Researcher: The target is glucosamine 6-phosphate N-acetyltransferase.

Target sequence: AENMQHLKNPFMILWSLFVVEDTKLGAIVATATLVIEHKFTHSCAKRGRIEDVVVSGDCRGKQLGKLLMSTLTLLSKRLNCYKITLECLPKNVAFYTKFGYSVSEENYMYQRFFN

Starting minibinder: MTVDISDFDDDDIEELARIIIEAIENGEAVKVSSDDSDIRIYADNVEVYIKDGKIVFASNIPLRKNKKRR

Modelled complex:
């Protein structure tokens, strides 16, 4: 039973943890998370956000990062997101620009709560 | 099915990404091979909606959980 239309919720935020497992090792060698931000405004725009991309440094599948990025980017397009975003260290910018991502002129701002 | 992606160009990887998304929508894991590794790809908690013949939000059919093999 895969009738999905009755489950539509106009204000649902979707997220998906993608997992890559090396079945010979029985170990997870790559993960990534896609978050879909569903706006409540009258525009009803959706935005994808990629978090926690991790690829094992010793993984023999050097293409795993490319595959994860292509999959999550395509999924965001399939969900009708108007853009997809991520945050990365400066050293990783070249990796993401290969997939059509651009460096933003906007700053990422945070406030930590330790107190 | 096992797909070796060691020599894939970007277009090949994009096509594979489409296949993976379709398989996940059907509640299936995809096996991919790269440099002699058998790779299983899956997602938890995916809900995908499709309207007008495009993307449909999938009911959360329990996808296979991460399972350690010995």

Modeller: Every structure and binding effect here comes from computation, not experiment.

Researcher: Does the candidate with binder edits I13Y and I21R outperform the starting design at binding?

Modeller: No, it is predicted to underperform. Two isoleucines in the binder's first helix become a bulkier aromatic and a charged residue. Neither design docks convincingly, so contacts cannot explain the drop. The starting design stays.

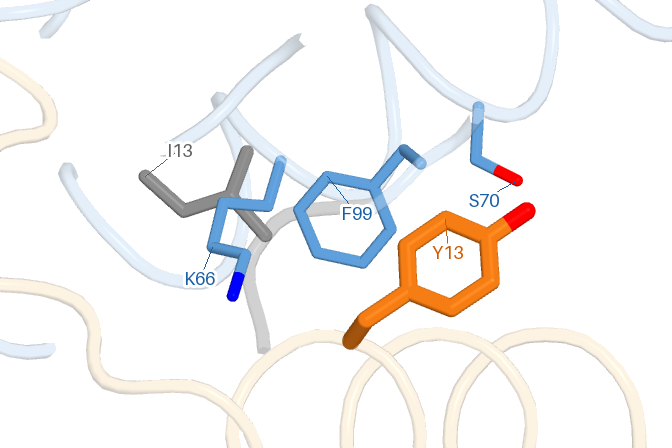
I13Y near target Lys66, Ser70 and Phe99, with the old binder laid onto the new pose, the old side chain gray, the new one orange and target residues blue. Here and below, any dashes link polar atoms that lie close in one sampled model; the description keeps to bonds found in a majority of the models.

Researcher: What's the binding verdict on N26G, D38E and Y42S?

Modeller: Indifferent: no real change is predicted. The binder's helix gains a flexible glycine, while its second strand gets a longer acid and loses an aromatic ring. There is still no reliable placement on the target, and the edits are dropped.

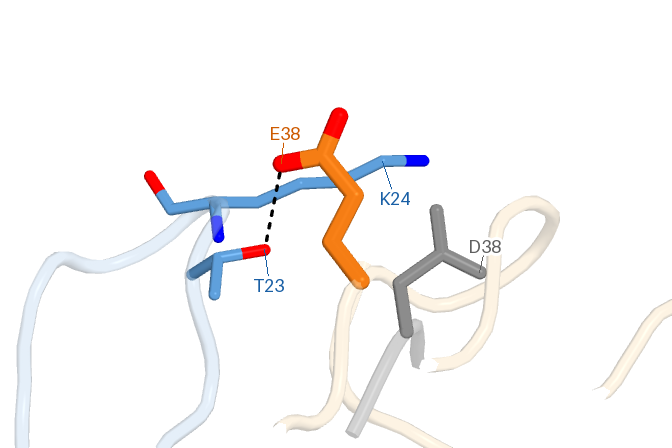
D38E with target Thr23 and Lys24.

Researcher: Does the V46T candidate hold on to the target more tightly?

Modeller: Seemingly not; its predicted grip stays similar. Threonine keeps valine's branched shape in the second strand and adds a hydroxyl, but the binding mode remains unresolved. Valine stays.

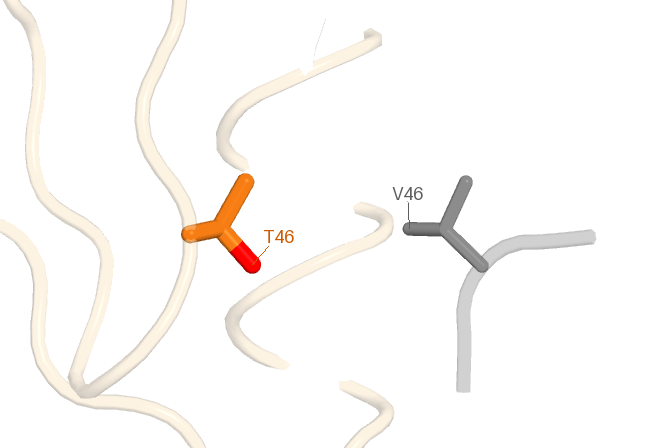
V46T, with the old binder laid onto the new pose and no target residue close enough to draw.

Researcher: Is Y49W harmful or helpful?

Modeller: Helpful, apparently: predicted binding improves, and the binder now takes up a credible position. Yet its new, larger ring on the second strand makes no lasting contact with the target, so direct contacts don't explain the gain. This becomes the best design so far.

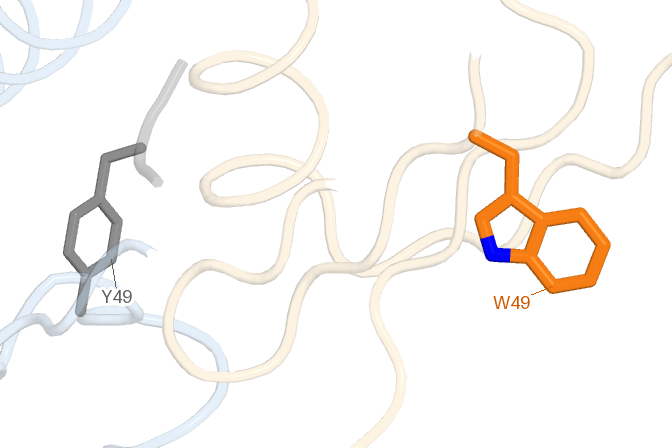
Y49W, with the old binder laid onto the new pose and no target residue within drawing range.

Researcher: With A17Y, is binding tightened or loosened?

Modeller: Loosened greatly, by the look of the prediction. Ala17 in the binder's helix rests against Ser70 and Thr71 of a target helix, and with tyrosine the binder no longer docks reliably. The helices probably sit too close there to admit a large ring. Alanine stays.

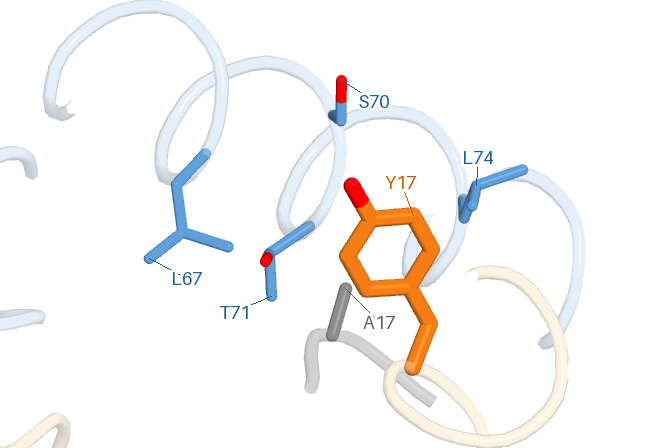
A17Y with target Leu67, Ser70, Thr71 and Leu74.

Researcher: Tell me whether the I39F candidate gains or loses affinity.

Modeller: It gains a great deal of predicted affinity. Ile39, on the binder's second strand, only grazes target Val20, Glu21 and Thr23. Phenylalanine nestles among target Val20, Asp22, Val29, Cys59, Lys62 and Leu64, apparently filling a largely hydrophobic pocket that isoleucine cannot reach into.

The binder also shifts. Its Ile20 meets target Leu67, its Ser37 hydrogen-bonds to target Lys62, and its Arg40 forms a salt bridge with target Glu21. In exchange, binder Ile5 and Ser6 leave target Arg60, and Ile5 also leaves target Leu64. I39F joins Y49W in the best design so far.

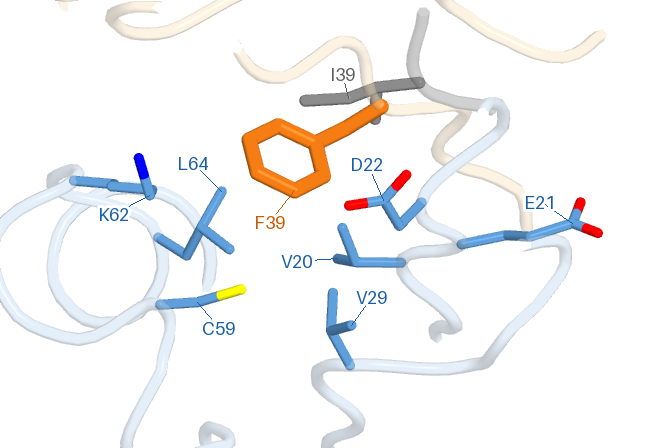
I39F with target Val20, Asp22, Val29, Cys59, Lys62 and Leu64.

Researcher: Does the S37N candidate outperform the best design so far?

Modeller: No, they are predicted to bind alike. Binder Ser37, on the second strand, hydrogen-bonds to target Lys62, and asparagine reaches target Asp22 as well. The extra bond may only repay the cost of stripping water from those polar groups. Serine stays.

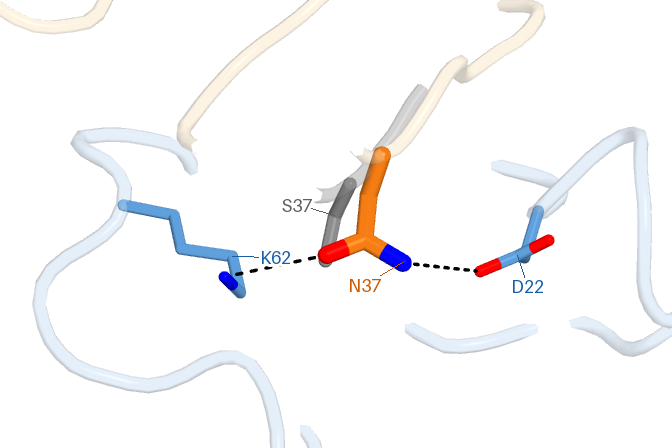
S37N with target Asp22 and Lys62.

Researcher: What's the verdict on E25Q?

Modeller: Indifferent: computed binding hardly moves. Neutralizing Glu25 in the binder's helix removes its salt bridge with target Arg78, and glutamine finds no stable partner. Binder Arg18 now lies near that same positive charge, while binder Asn45 meets target Ser16. The bridge seems to be worth little overall. The edit is not kept.

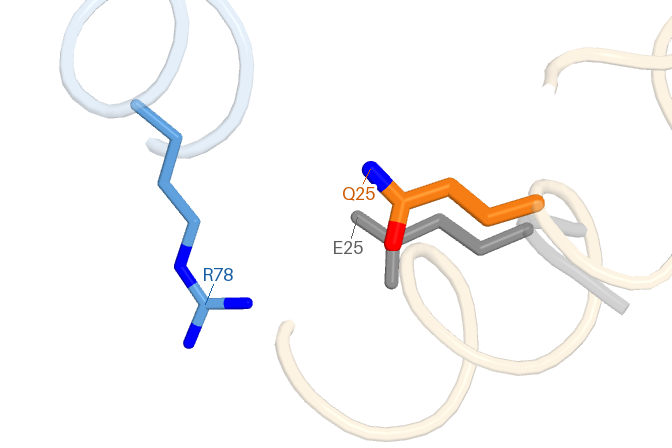
E25Q with target Arg78.

Researcher: Does the candidate with D10G and D44G hold on more tightly?

Modeller: Seemingly not; its predicted grip loosens sharply. The binder's helix loses the salt bridge from Asp10 to target Lys66, whereas strand position 44 keeps its backbone hydrogen bond with target Leu17. Binder Phe8, Ile20 and Ser37 also lose interactions with target Gln63, Leu67 and Lys62, respectively. The missing bridge could be responsible, as could glycine's tendency to destabilize helices and strands, but the edits cannot be separated. Both are dropped.

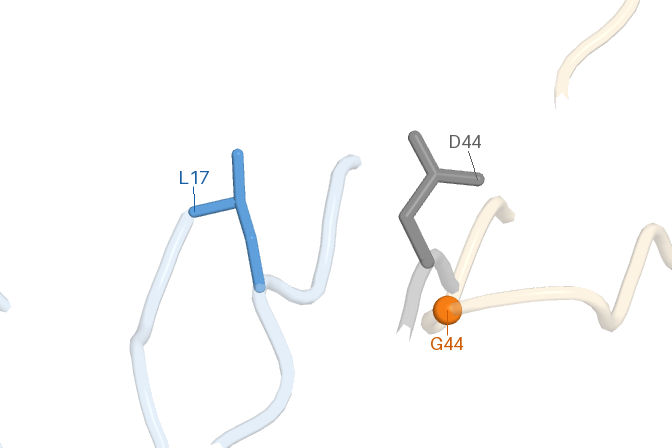
D44G with target Leu17.

Researcher: Is I20V harmful or helpful?

Modeller: Neither, according to the prediction. Ile20 in the binder's helix touches target Leu67 and Thr71, and the shorter valine reaches only Thr71. Binder Ile13 picks up target Gln63, which may offset that loss. Isoleucine is retained.

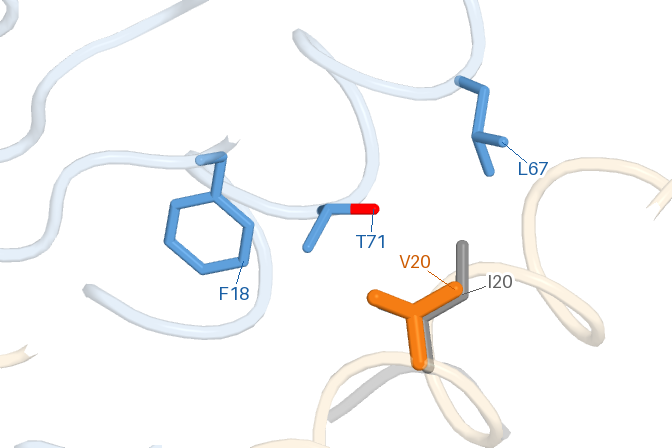
I20V with target Phe18, Leu67 and Thr71.

Researcher: Does L63I tighten or loosen binding?

Modeller: Seemingly neither, as modelled. Leu63, in a binder loop, leans on target Ile13, while isoleucine makes no persistent contact. That suggests the loop contact is dispensable. The edit is set aside.

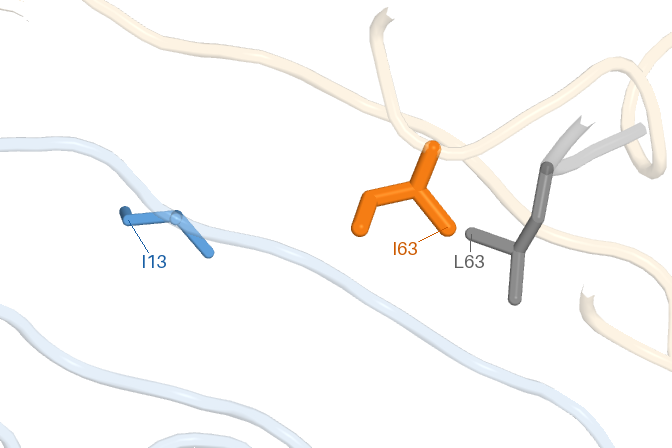
L63I with target Ile13.

Researcher: Tell me whether V48Y, K51E and R70Q together gain or lose affinity.

Modeller: The candidate gains predicted affinity. Binder Val48, on the second strand, pairs its backbone with target Met12 and touches target Leu14. Tyrosine keeps both interactions, packs against target Met12 and His38, and hydrogen-bonds to that histidine. Binder Val46 and Phe57 also close onto target Leu14, while binder Trp49 loses a contact with target Pro10.

Binder positions 51, in the strand, and 70, at the chain's end, have no regular target partner before or after. A ring with a polar tip at 48 is therefore the likeliest explanation, though no candidate isolates it. All three edits carry forward.

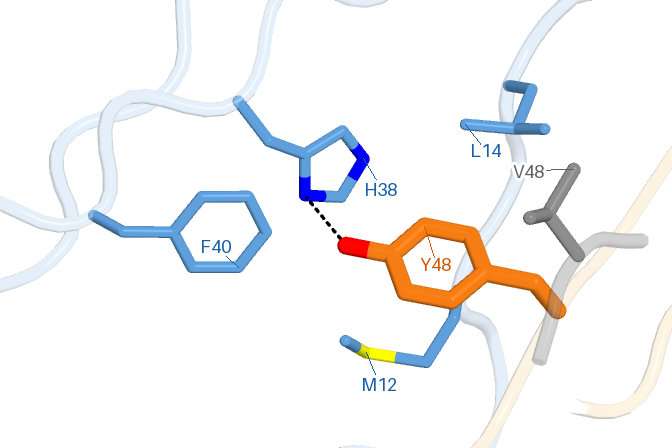
V48Y with target Met12, Leu14, His38 and Phe40.

Researcher: Does the candidate with I13W and D44E outperform the best design so far?

Modeller: Yes, it is predicted to bind better. Binder Ile13 lies against Lys66 and Leu67 of the target helix, and tryptophan's broad ring covers target Gln63 too. Binder Glu44 preserves the backbone bond with target Leu17. Elsewhere, binder Ala17 meets target Leu74 and binder Val32 and Ile41 meet target Leu67, although the bridge from binder Glu25 to target Arg78 disappears. Fuller packing along the target helix plausibly drives the gain, but the credit belongs to the pair. Both are kept.

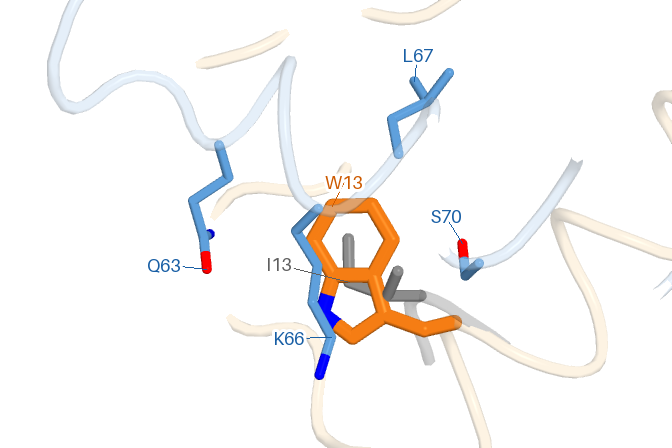
I13W with target Gln63, Lys66, Leu67 and Ser70.

Researcher: What's the binding verdict on R40E, I41P and Y42S?

Modeller: Unfavorable: much weaker predicted binding, with no dependable docking left. On the binder's second strand, Arg40 has both a backbone bond and a salt bridge with target Glu21. Binder Ile41 sits against target Val20 and Leu67, and binder Tyr42 both pairs with and covers target Val19.

Glutamate would face a like charge, proline lacks the amide hydrogen and fits strands poorly, and serine offers little packing surface. Any of these could undo the strand pairing, and none is kept.

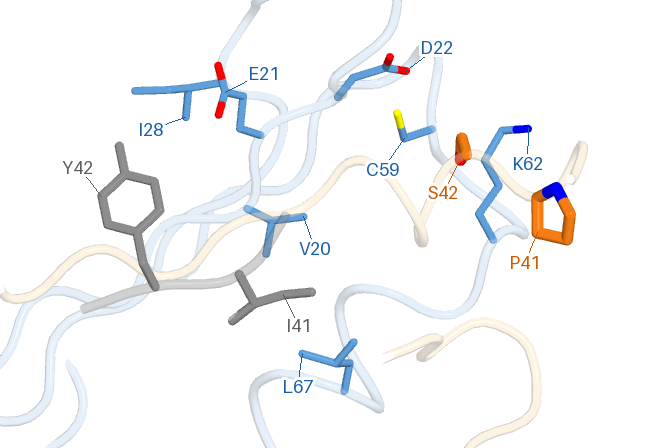
Y42S and I41P, with the candidate laid onto the earlier design's pose, near target Val20, Glu21, Ile28 and Leu67.

Researcher: Do N26R, Y42R and E47L give a tighter hold?

Modeller: Seemingly not; the modelled grip stays similar. Binder helix position 26 stays out of the interface. On the strand, binder Arg42 retains tyrosine's backbone bond and packing with target Val19, presumably using its long aliphatic stem for the latter. Binder Leu47 settles on target Ile13, which glutamate only brushes.

Binder Ile50 adds a backbone hydrogen bond to target Asn9, but binder Arg18, Ile20 and Glu25 part from target Leu74, Phe18 and Phe11, respectively. Gains and losses may cancel. These edits are left out.

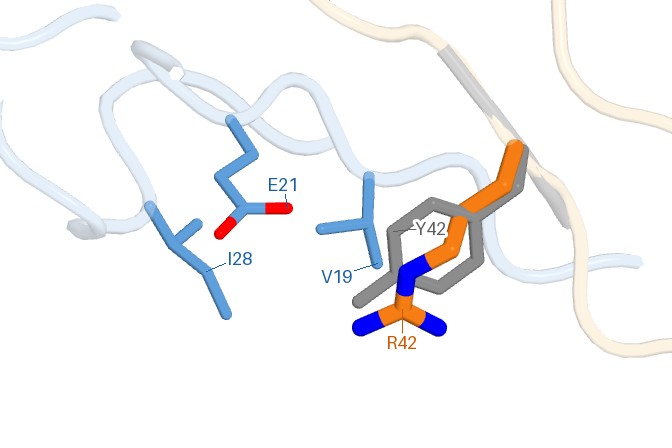
Y42R with target Val19, Glu21 and Ile28.

Researcher: Are R18D and D38L harmful or helpful?

Modeller: Neither, apparently, for predicted binding. In the binder's helix, Arg18 touches target Leu74 but sits near the like charge of target Arg78; aspartate trades that arrangement for a salt bridge with Arg78. On the strand, binder Leu38 keeps the backbone bonds to target Thr23 but forfeits aspartate's bridge to target Lys24, and binder Ser37 loses its packing against target Lys62. One bridge may simply replace another. Neither edit is adopted.

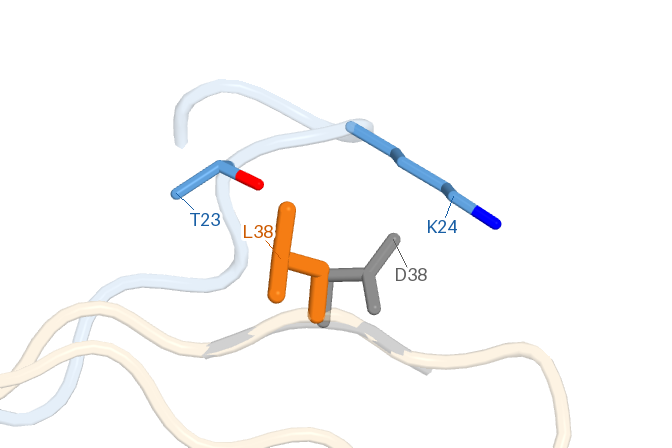
D38L with target Thr23 and Lys24.

Researcher: With F39L, E44K and F57Y, is binding tightened or loosened?

Modeller: Loosened severely, the prediction suggests. Binder Leu39 still touches target Val20 and Asp22 but lacks phenylalanine's reach to target Val29, Lys62 and Leu64. Binder Lys44 reverses a charge yet keeps the backbone bond to target Leu17. On the binder's third strand, Tyr57 gives up phenylalanine's contact with target Leu14.

Binder Ile20, Glu25 and Val32 also separate from target Phe18, Phe11 and Leu67, while binder Ile5 and Trp49 reach target Gln63 and Pro10. An underfilled pocket fits the earlier comparison of isoleucine with phenylalanine at 39, though the other edits may contribute. All three are dropped.

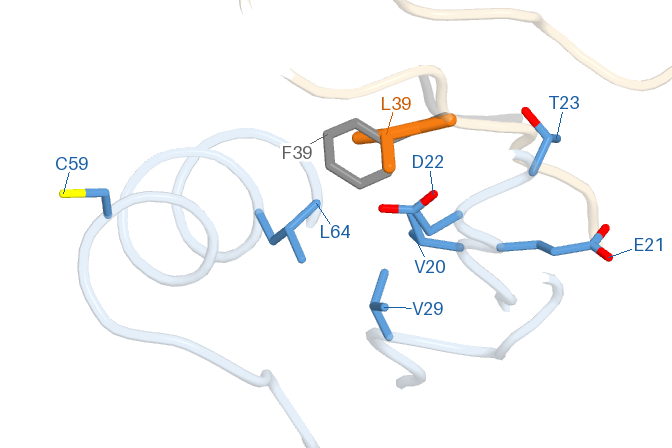
F39L with target Val20, Asp22, Val29, Cys59 and Leu64.

Researcher: Which design is best overall?

Modeller: The one carrying I13W, I39F, D44E, V48Y, Y49W, K51E and R70Q. It has a confidently modelled interface and is predicted to bind far better than the start.

Final sequence: MTVDISDFDDDDWEELARIIIEAIENGEAVKVSSDDSDFRIYAENVEYWIEDGKIVFASNIPLRKNKKRQ

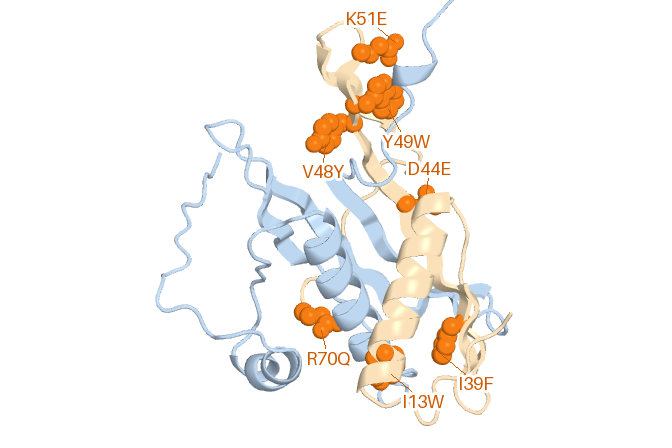
The whole final complex, with the target pale blue, the binder pale orange and side chains that differ from the start as orange spheres.

Researcher: What does this target want from a binder?

Modeller: The predictions favor a binder strand, spanning positions 38 to 48, that pairs its backbone with the target between Thr23 and Met12. The clearest side-chain preference is phenylalanine at binder 39, reaching toward target Val20, Val29 and Leu64. Tyrosine at binder 48, beside target His38, is favored as part of a group of edits, with binder Val46 and Phe57 covering target Leu14. Tryptophan at binder 49 helps for reasons the contacts leave unclear.

They also favor a binder helix laid against the target's helix: a small residue at binder 17, hydrophobic ones at 16, 20 and 21, and probably tryptophan at 13, although tyrosine there fares worse when paired with I21R in the undocked start. Binder Asp10 and Arg40 complement target Lys66 and Glu21 and seem worth preserving, though neither is changed alone.

The predictions argue against bulk at binder 17, a smaller aliphatic residue at 39, and combinations that put glycine or proline into the contacting helix and strand. Rearranging polar contacts at binder 18, 25, 37 and 38 brings little expected benefit.